Redesigning a minibinder against an Asp23 family protein

Target, an Asp23 family protein with a cell envelope-related function, from Pseudonocardiales (possibly one domain of it): MGAADRDPADGADPTEFAEVVARAVTEHPAVARLDGGPHGVIATHLPGRRVVGVRALERGEPVEVGVVLRWGHSLPRVADELRERVRAVAGHVPVDVTITGVTAPTEETDGSGHPS
Binder, the 76-residue minibinder that serves as the first parent sequence: SIPVKIGDNRFYIRFLKNGLIIDMVDGEGKRMRVFFPKSLLPSEEEIRKLFDLDDDYEVRADYDNGRVIIRRRRRQ

Here is the predicted structure of the unmutated complex.
């Protein structure tokens, strides 16, 4: 390179499929975090790292996602929305949704009258 | 897309030492599994809100006797 012309290629490894899925899931406003489930098996192992809460081994195969959701959302509706988000990046594959927890109502500032 | 319902939502309840699993299978056969840790077991009202259940569903949650029921009411 001439000293004045640099490409921003640092860290240019392609985003892995499982990481694309993980991002689509965590961007949903009801998702508090990804989670590997009661057995810790919802995960994808990649070179040098692990994607917890997403099992997305190869395109064209079923995808599994595990999440903790924020209180105050319809679980069936969120599950459908997560499936839609995952299929937008993964294609027409079955998507299994495991909700491993819901945050306590008092941890959400929603103003509901629900006694704690 | 709008799913085509073939039947009612079905709920399957399983108690574990560390919590409660509620599986829901919708009318299209889509599955959702929910795990509730023992420290955060939901009340009947919370189950109704979480699963978006209307008055067509009977919901009972008796954790002392290990009984959780989520089922569509029969019309009488």
């Amino acid at each position: 390179m001439g000293a004045a012309d640099r490409d921003p290629a640092d860290g240019a490894d392609p985003t892995e499929f499982a990481e694309v899925v993980a991002r689509a899931v965590t961007e949903h406003p009801a998702v508090a975090r990804l989670d590997g489930g009661p057995h810790g098996v919802i995960a994808t192992h990649l070179p040098g790292r692990r994607v917890v809460g997403v099992r997305a081994l190869e395109r064209g195969e079923p995808v599994e996602v595990g999440v903790v959701l924020r209180w105050g959302h319809s679980l069936p509706r969120v599950a459908d929305e997560l499936r839609e988000r995952v299929r937008a990046v993964a294609g027409h594959v079955p998507v299994d949704v495991t909700i491993t927890g819901v945050t306590a109502p008092t941890e959400e500032t929603d103003g509901s009258g629900h006694p704690s | 897309s709008i799913p085509v319902k073939i039947g009612d939502n079905r709920f399957y309840i399983r108690f574990l030492k560390n919590g409660l699993i509620i599986d829901m299978v919708d009318g299209e056969g889509k599955r959702m599994r929910v795990f509730f840790p023992k420290s955060l077991l939901p009340s009947e009202e919370e189950i109704r809100k979480l699963f978006d259940l209307d008055d067509d569903y009977e919901v009972r949650a008796d954790y002392d006797n290990g009984r959780v029921i989520i089922r569509r009411r029969r019309r009488q």

The binder meets the target along one continuous patch. On the target's side this comprises a helix carrying Leu75, Pro76, Arg77, Ala79, Asp80, Arg83 and Arg87, a strand running from Val95 to Ile99, and loops that supply Pro38, Trp71, His73, Ser74, Thr100, Gly101 and Ala104. On the binder's side, strand 4 (Lys30 to Phe35) lies along the target's strand and pairs with it through backbone hydrogen bonds. Helix 1 adds Glu46, Leu50 and Phe51, the loop after it adds Asp52, and strand 3 adds Met24 and Asp26.

Both the structures and the binding effects described here are computed predictions; nothing has been measured. Each variant is built on the parent sequence, meaning the best predicted design so far, and its substitutions are kept only if the prediction improves.

Problem: Comment on whether lysine in place of Leu50 favours or disfavours predicted binding to the target.
Solution: It strongly disfavours predicted binding, so Leu50 stays. In the parent sequence this helix 1 leucine rests against the target's Trp71, Leu75 and Val102, and its backbone hydrogen-bonds with that of Leu75. With lysine, the model finds no reliable placement. A likely reason is that a charged side chain suits such greasy surroundings poorly.

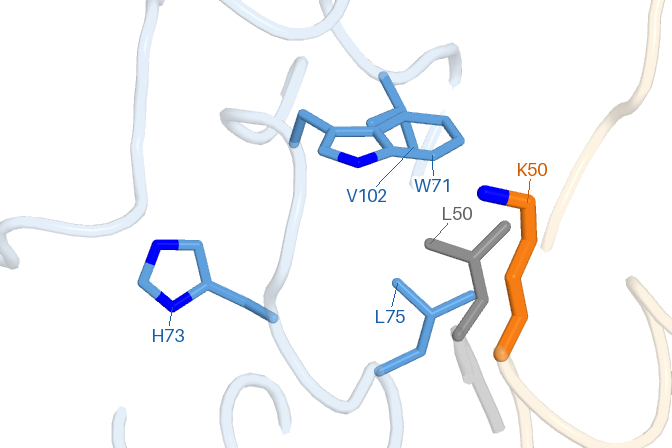
Close-up of lysine in place of Leu50, with the old side chain gray, the new one orange, and the target's Trp71, His73, Leu75 and Val102 blue. The close-ups each come from a single predicted structure, whose polar contacts are dashed; only those that persist from model to model count as bonds in the text.

Problem: How does the variant with histidine in place of Glu46 compare with the parent sequence in predicted affinity?
Solution: It falls short of the parent sequence in the prediction, and Glu46 is retained. Glu46, on helix 1, lies against the target's Trp71, and so does the histidine. The contact survives, so it cannot explain the drop; losing the acidic charge may be the cost.

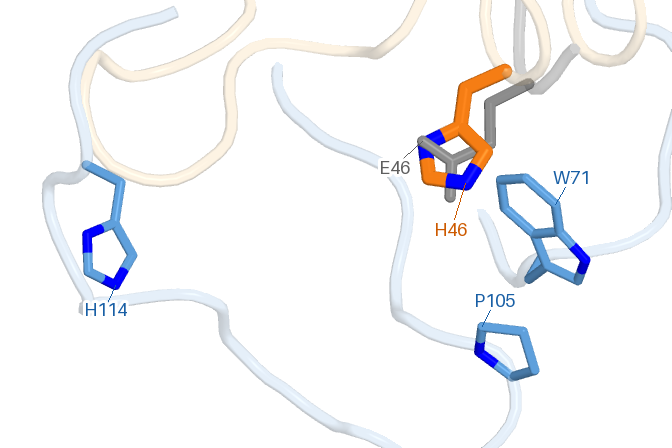
Close-up of histidine in place of Glu46, with the target's Trp71, Pro105 and His114.

Problem: Is the variant with phenylalanine in place of Met32 and tyrosine in place of Phe35 worse at predicted binding than the parent sequence?
Solution: Yes, far worse, and neither substitution is kept. Both residues sit on strand 4. Met32 fills a greasy spot formed by the target's Leu75, Pro76, Ala79 and Ile99, while Phe35 touches Thr100 and pairs by backbone with Ile99. The model gives no dependable pose for the pair, so the fault cannot be assigned to either one. Rigid rings may simply fit less well here.

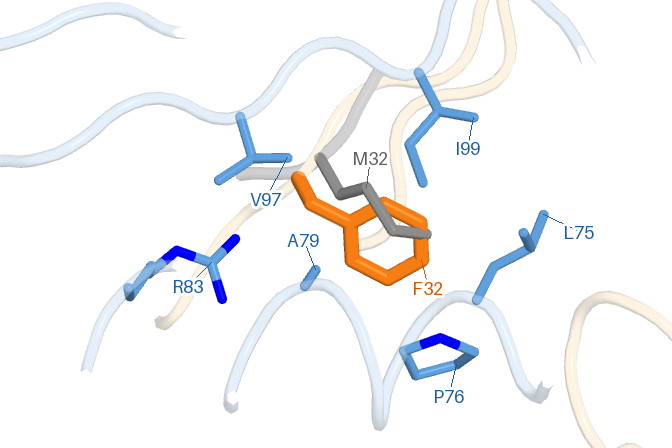
Close-up of phenylalanine in place of Met32, with the target's Leu75, Pro76, Ala79, Arg83, Val97 and Ile99.

Problem: What do four substitutions together, tryptophan in place of Phe35, glutamine in place of Glu46, tryptophan in place of Phe51 and glutamate in place of Asp52, do to predicted affinity?
Solution: They reduce it greatly, and the parent sequence stands. Before the change, Phe35 touches the target's Thr100, Glu46 touches Trp71, Phe51 touches Leu75, and Asp52 forms a salt bridge with Arg77 and sits against Ser74. Afterwards none of these positions is placed with confidence. Two bulky tryptophans may be hard to accommodate, but the four changes cannot be separated.

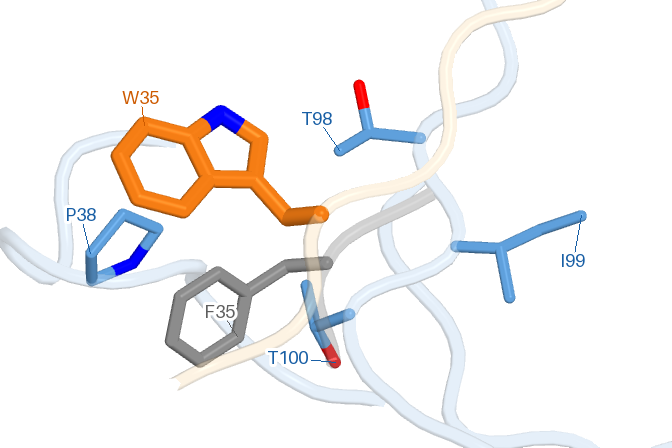
Close-up of tryptophan in place of Phe35, with the target's Pro38, Thr98, Ile99 and Thr100.

Problem: Does arginine in place of Ser43 confer improved predicted recognition of the target?
Solution: No; predicted recognition is essentially unaffected, and the parent sequence keeps its serine. Ser43 lies in the loop before helix 1 and has no steady contact with the target. Nor does the arginine, long and charged as it is, which fits the flat result.

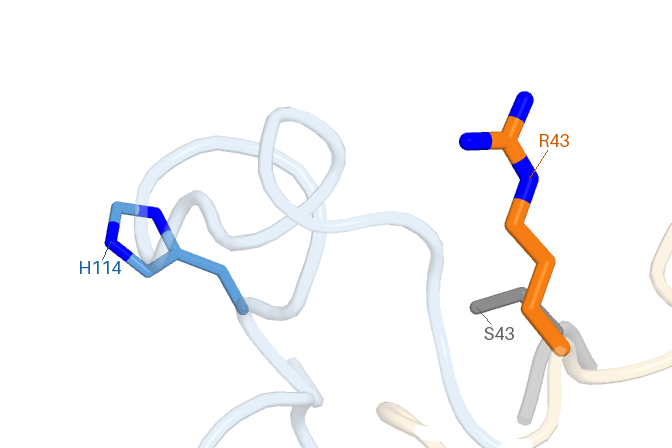
Close-up of arginine in place of Ser43, with the target's His114.

Problem: Comment on whether tyrosine in place of Arg31, phenylalanine in place of Met32, tyrosine in place of Glu46 and valine in place of Lys49, made together, favour or disfavour predicted binding.
Solution: They disfavour it, and none is carried forward. Yet the contacts look largely intact. Position 31 keeps its backbone hydrogen bond to the target's Arg83, Phe32 keeps all of methionine's neighbours and adds Val97, and Tyr46 still lies on Trp71. Position 49 only grazes the target, near His73 before and Trp71 after. The contacts do not explain the loss, and no single substitution can be blamed.

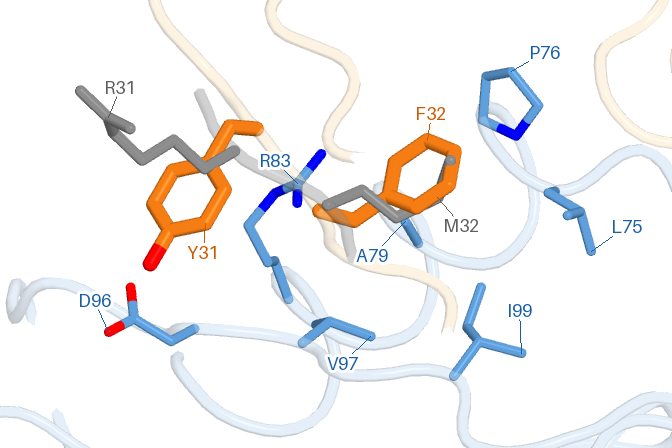
Close-up of phenylalanine in place of Met32 and tyrosine in place of Arg31, with the target's Leu75, Pro76, Ala79, Arg83, Asp96, Val97 and Ile99.

Problem: How does the variant with alanine in place of Met24 and methionine in place of Leu50 compare with the parent sequence in predicted affinity?
Solution: It falls far short in the prediction, so both original residues remain. Met24, on strand 3, covers the target's Pro76; Leu50 covers Trp71, Leu75 and Val102. The model can no longer place either position reliably. Alanine is small and would leave much of Pro76 uncovered, which may contribute, though the pair does not show which change matters more.

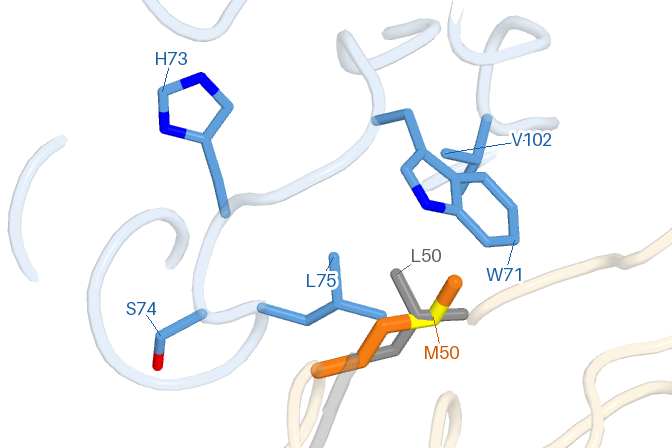
Close-up of methionine in place of Leu50, with the target's Trp71, His73, Ser74, Leu75 and Val102.

Problem: Is the variant with tryptophan in place of Arg33 worse at predicted binding than the parent sequence?
Solution: Yes, far worse, and Arg33 is kept. This strand 4 residue pairs by backbone with the target's Val97 and Ile99, while its side chain lies along Thr98. With tryptophan the model offers no trustworthy pose. The exchange gives up a flexible positive charge for a bulky neutral ring, a plausible cause.

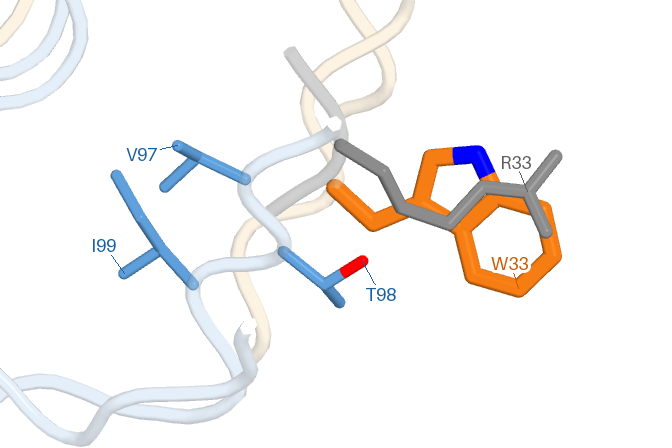
Close-up of tryptophan in place of Arg33, with the target's Val97, Thr98 and Ile99.

Problem: What does asparagine in place of Lys30 do to predicted affinity for the target?
Solution: It raises it, and Asn30 joins the parent sequence. Lys30, at the start of strand 4, forms a salt bridge with the target's Asp80 and lies against Arg83. Asparagine gives up the salt bridge, stays against Arg83 and hydrogen-bonds to Arg87. Removing a positive charge beside two arginines probably helps. Elsewhere, Arg31 gains backbone pairing with Val97, and Leu50 loses its contact with Val102.

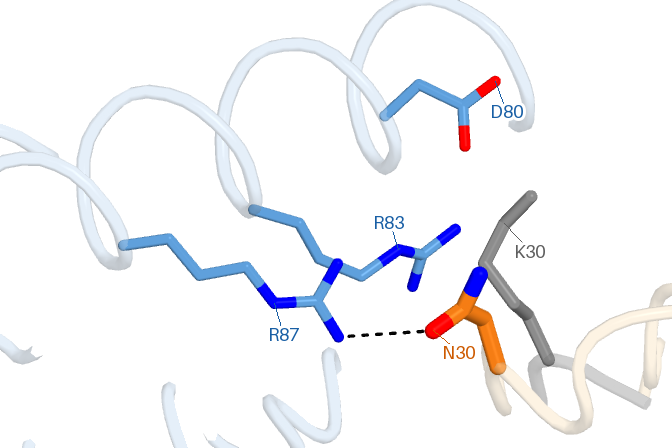
Close-up of asparagine in place of Lys30, with the target's Asp80, Arg83 and Arg87.

Problem: Does tyrosine in place of Phe51 confer improved predicted recognition of the target?
Solution: No, predicted recognition worsens, and Phe51 stays. In the current parent sequence this helix 1 ring covers the target's Leu75 and Pro76. Tyrosine keeps Leu75 but loses Pro76. Its added hydroxyl is polar, which probably suits this greasy spot less well.

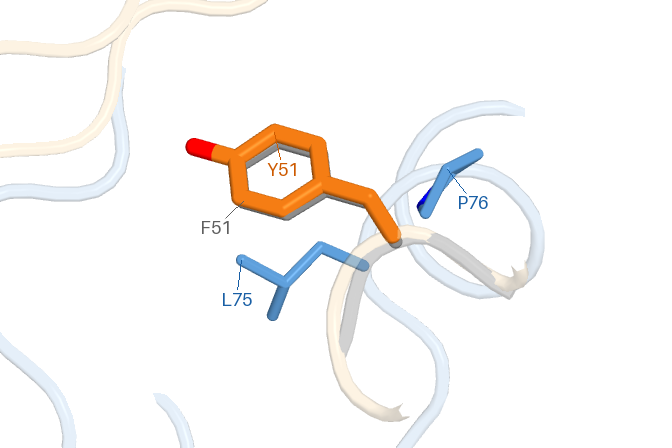
Close-up of tyrosine in place of Phe51, with the target's Leu75 and Pro76.

Problem: Comment on whether alanine in place of Phe51 favours or disfavours predicted binding to the target.
Solution: It strongly disfavours predicted binding, and the phenylalanine is again retained. The ring that covers the target's Leu75 and Pro76 is gone, and the model settles on no reliable arrangement. Alanine is probably too small to fill the space.

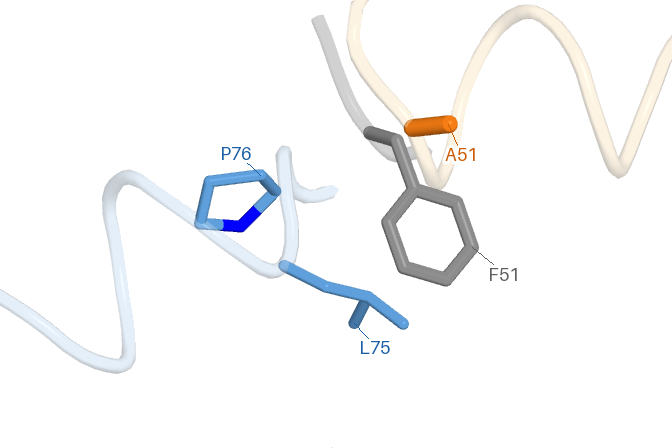
Close-up of alanine in place of Phe51, with the target's Leu75 and Pro76.

Problem: How does the variant with lysine in place of Met32 compare with the parent sequence in predicted affinity?
Solution: It falls far short in the prediction, so Met32 remains. The methionine is surrounded by the target's Leu75, Pro76, Ala79 and Ile99, all nonpolar. Lysine has similar length but carries a charge, and the model cannot place it with confidence. Burying that charge among nonpolar neighbours is the likely penalty.

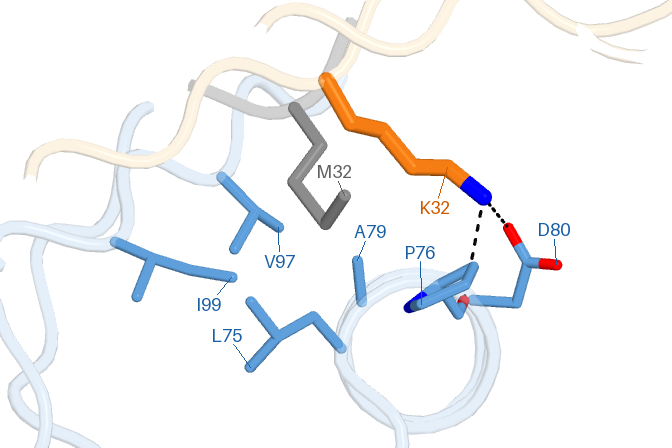
Close-up of lysine in place of Met32, with the target's Leu75, Pro76, Ala79, Asp80, Val97 and Ile99.

Problem: Is the variant with lysine in place of Arg31 and methionine in place of Phe35 worse at predicted binding than the parent sequence?
Solution: No, it is better, and both substitutions enter the parent sequence. Lys31 keeps the backbone hydrogen bonds to the target's Arg83 and Val97 and now also lies against Asp96, where opposite charges plausibly help. Met35 keeps its backbone pairing with Ile99 and touches Pro38 as well as Thr100. Nearby, Asp52 trades loose contact with Ser74 for a hydrogen bond. The gain belongs to the pair; neither half is tested alone.

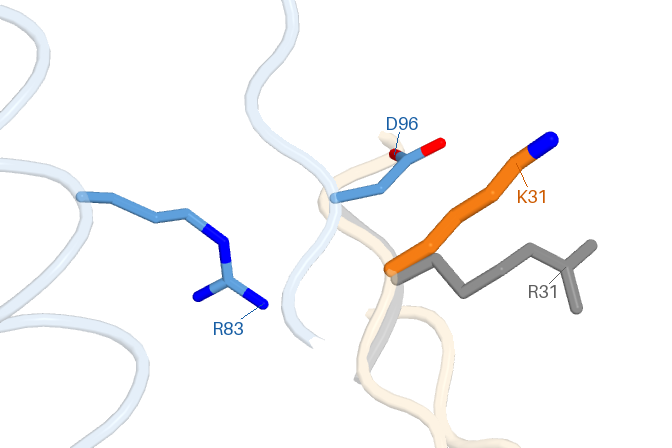
Close-up of lysine in place of Arg31, with the target's Arg83 and Asp96.

Problem: What does arginine in place of Leu41 do to predicted affinity for the target?
Solution: It reduces it, and Leu41 is kept. This loop residue has no steady contact with the target, and neither does the arginine. The contacts therefore do not explain the result; an effect on the binder's own fold is possible but not shown.

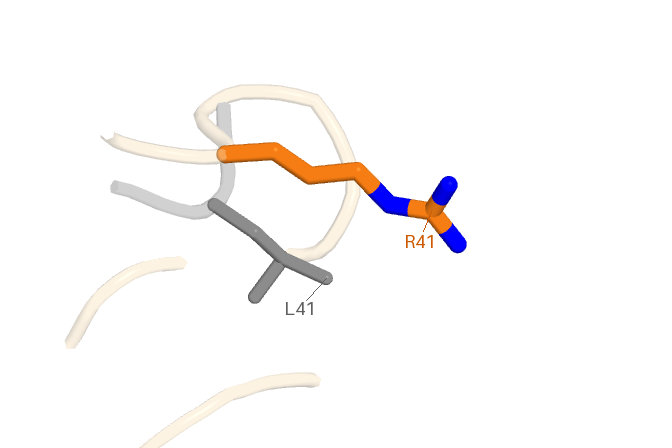
Close-up of arginine in place of Leu41, where no target residue is close enough to be drawn.

Problem: Does the combination of phenylalanine in place of Asp26 and arginine in place of Lys31 confer improved predicted recognition of the target?
Solution: No, predicted recognition worsens greatly, and the parent sequence is unchanged. Asp26, on strand 3, sits near the target's Asp80, a pairing of like charges. Phenylalanine removes that clash and covers Asp80 and Arg83, yet the variant still fails. Arg31 keeps its backbone pairing with Val97 but loses the hydrogen bond to Arg83 and the contact with Asp96. Those losses may matter, though the two substitutions cannot be separated.

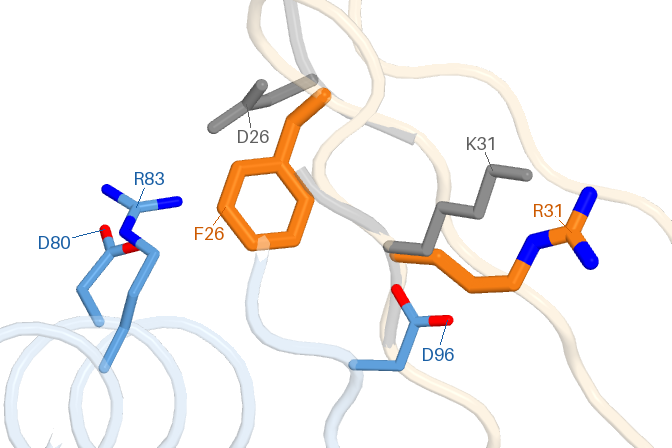
Close-up of arginine in place of Lys31 and phenylalanine in place of Asp26, with the target's Asp80, Arg83 and Asp96.

Problem: Comment on whether valine in place of Met24, lysine in place of Arg33, lysine in place of Leu40 and proline in place of the binder's Arg75, made together, favour or disfavour predicted binding.
Solution: They favour it, and all four are carried forward. Val24 gives up the contact with the target's Pro76. Lys33 keeps everything arginine had: backbone pairing with Val97 and Ile99, and side-chain contact with Thr98. Lys40, in a loop, comes only marginally near Ala104, and Pro75, near the chain's end, touches nothing. The contacts do not account for the gain, which belongs to the set as a whole.

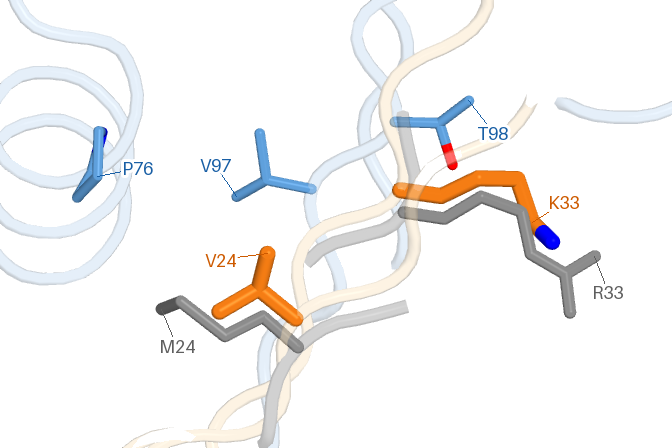
Close-up of lysine in place of Arg33 and valine in place of Met24, with the target's Pro76, Val97 and Thr98.

Problem: How does the variant with isoleucine in place of both Lys31 and Leu50 compare with the parent sequence in predicted affinity?
Solution: It falls far short in the prediction, and neither isoleucine is kept. Ile31 retains its backbone hydrogen bonds to the target's Arg83 and Val97 but loses Asp96, as expected without a positive charge. Ile50 keeps its contacts with Leu75 and even adds Trp71, while Asp52 loses its hydrogen bond to Ser74. The missing charge at position 31 is a plausible factor, but the pair leaves this open.

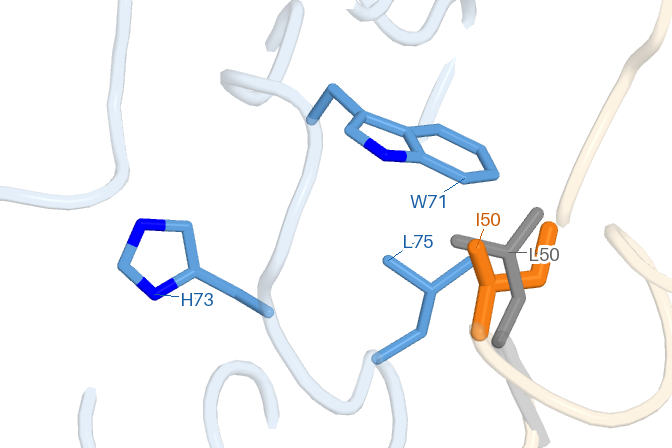
Close-up of isoleucine in place of Leu50, with the target's Trp71, His73 and Leu75.

Problem: Is the variant with threonine in place of Met32 and aspartate in place of Glu46 worse at predicted binding than the parent sequence?
Solution: No, the two are predicted to be comparable, and the parent sequence stays as it is. Thr32 keeps only Ala79 of methionine's greasy neighbours but hydrogen-bonds to the target's Arg83. Asp46 sits more firmly against Trp71 than Glu46 does, Met35 reaches Thr98, and Phe51 reaches Pro76. Losses and gains may roughly cancel.

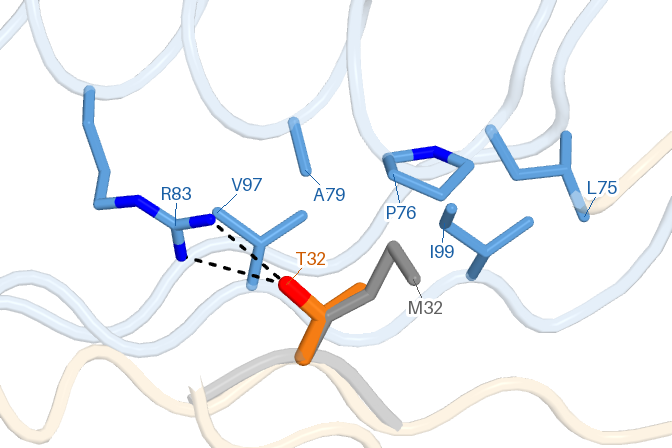
Close-up of threonine in place of Met32, with the target's Leu75, Pro76, Ala79, Arg83, Val97 and Ile99.

Problem: What do glutamine in place of Asp26, leucine in place of Lys33, histidine in place of Lys40 and asparagine in place of Asp52, made together, do to predicted affinity?
Solution: They reduce it greatly, and none is kept. Gln26 gains hydrogen bonds to the target's Asp80, Arg83 and the backbone of Pro76. Leu33 keeps its backbone pairing but loses Thr98, His40 loses its faint touch on Ala104, and Asn52 only grazes Ser74 where Asp52 hydrogen-bonds to it. Two acidic and at least one basic side chain disappear together, which may outweigh the new bonds, but no single culprit can be named.

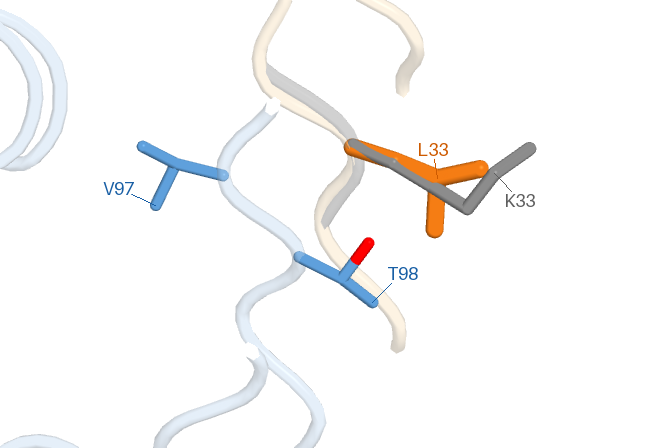
Close-up of leucine in place of Lys33, with the target's Val97 and Thr98.

The best predicted design is therefore the parent sequence that emerged from the valine 24, lysine 33, lysine 40 and proline 75 set. It also carries Asn30, Lys31 and Met35, is predicted to bind far better than the first parent sequence, and has a confidently modelled interface. Whether it binds in reality is unknown.

Final design: SIPVKIGDNRFYIRFLKNGLIIDVVDGEGNKMKVMFPKSKLPSEEEIRKLFDLDDDYEVRADYDNGRVIIRRRRPQ

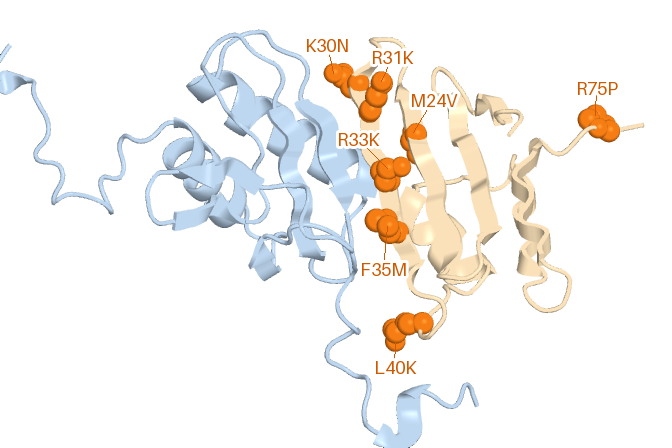
The whole final complex, with the target pale blue, the binder pale orange, and the side chains that differ from the first parent sequence shown as orange spheres.

What does this target want from a binder? The predictions favour a strand that pairs by backbone with the target's Val97 and Ile99, backed by a helix that covers Leu75.

The clearest lessons come from single substitutions. Position 50 favours a nonpolar side chain, with leucine the best seen and lysine strongly disfavoured. Position 51 favours a large nonpolar ring: tyrosine costs something, alanine much more. Position 32 favours methionine and rejects lysine, although threonine is tolerated alongside aspartate at position 46. At position 30, neutral asparagine beside Arg83 and Arg87 is favoured over lysine. Position 33 does poorly with tryptophan, while lysine does well within a successful set.

Other lessons are more tentative. Lysine at position 31, near Asp96, and methionine at position 35 improve the prediction only as a pair. An acidic residue at position 46 seems preferable, since histidine alone is worse and aspartate appears in a variant that holds level. Asp26 looks unfavourable beside Asp80, yet both variants that replace it fail in company with other changes, so it is safest left alone.

The predictions advise against placing charge in the greasy patch around Leu75, shrinking the side chains that fill it, or counting new contacts as proof of a gain. Residues away from the interface deserve care too: arginine at position 41 touches nothing and still lowers the predicted affinity.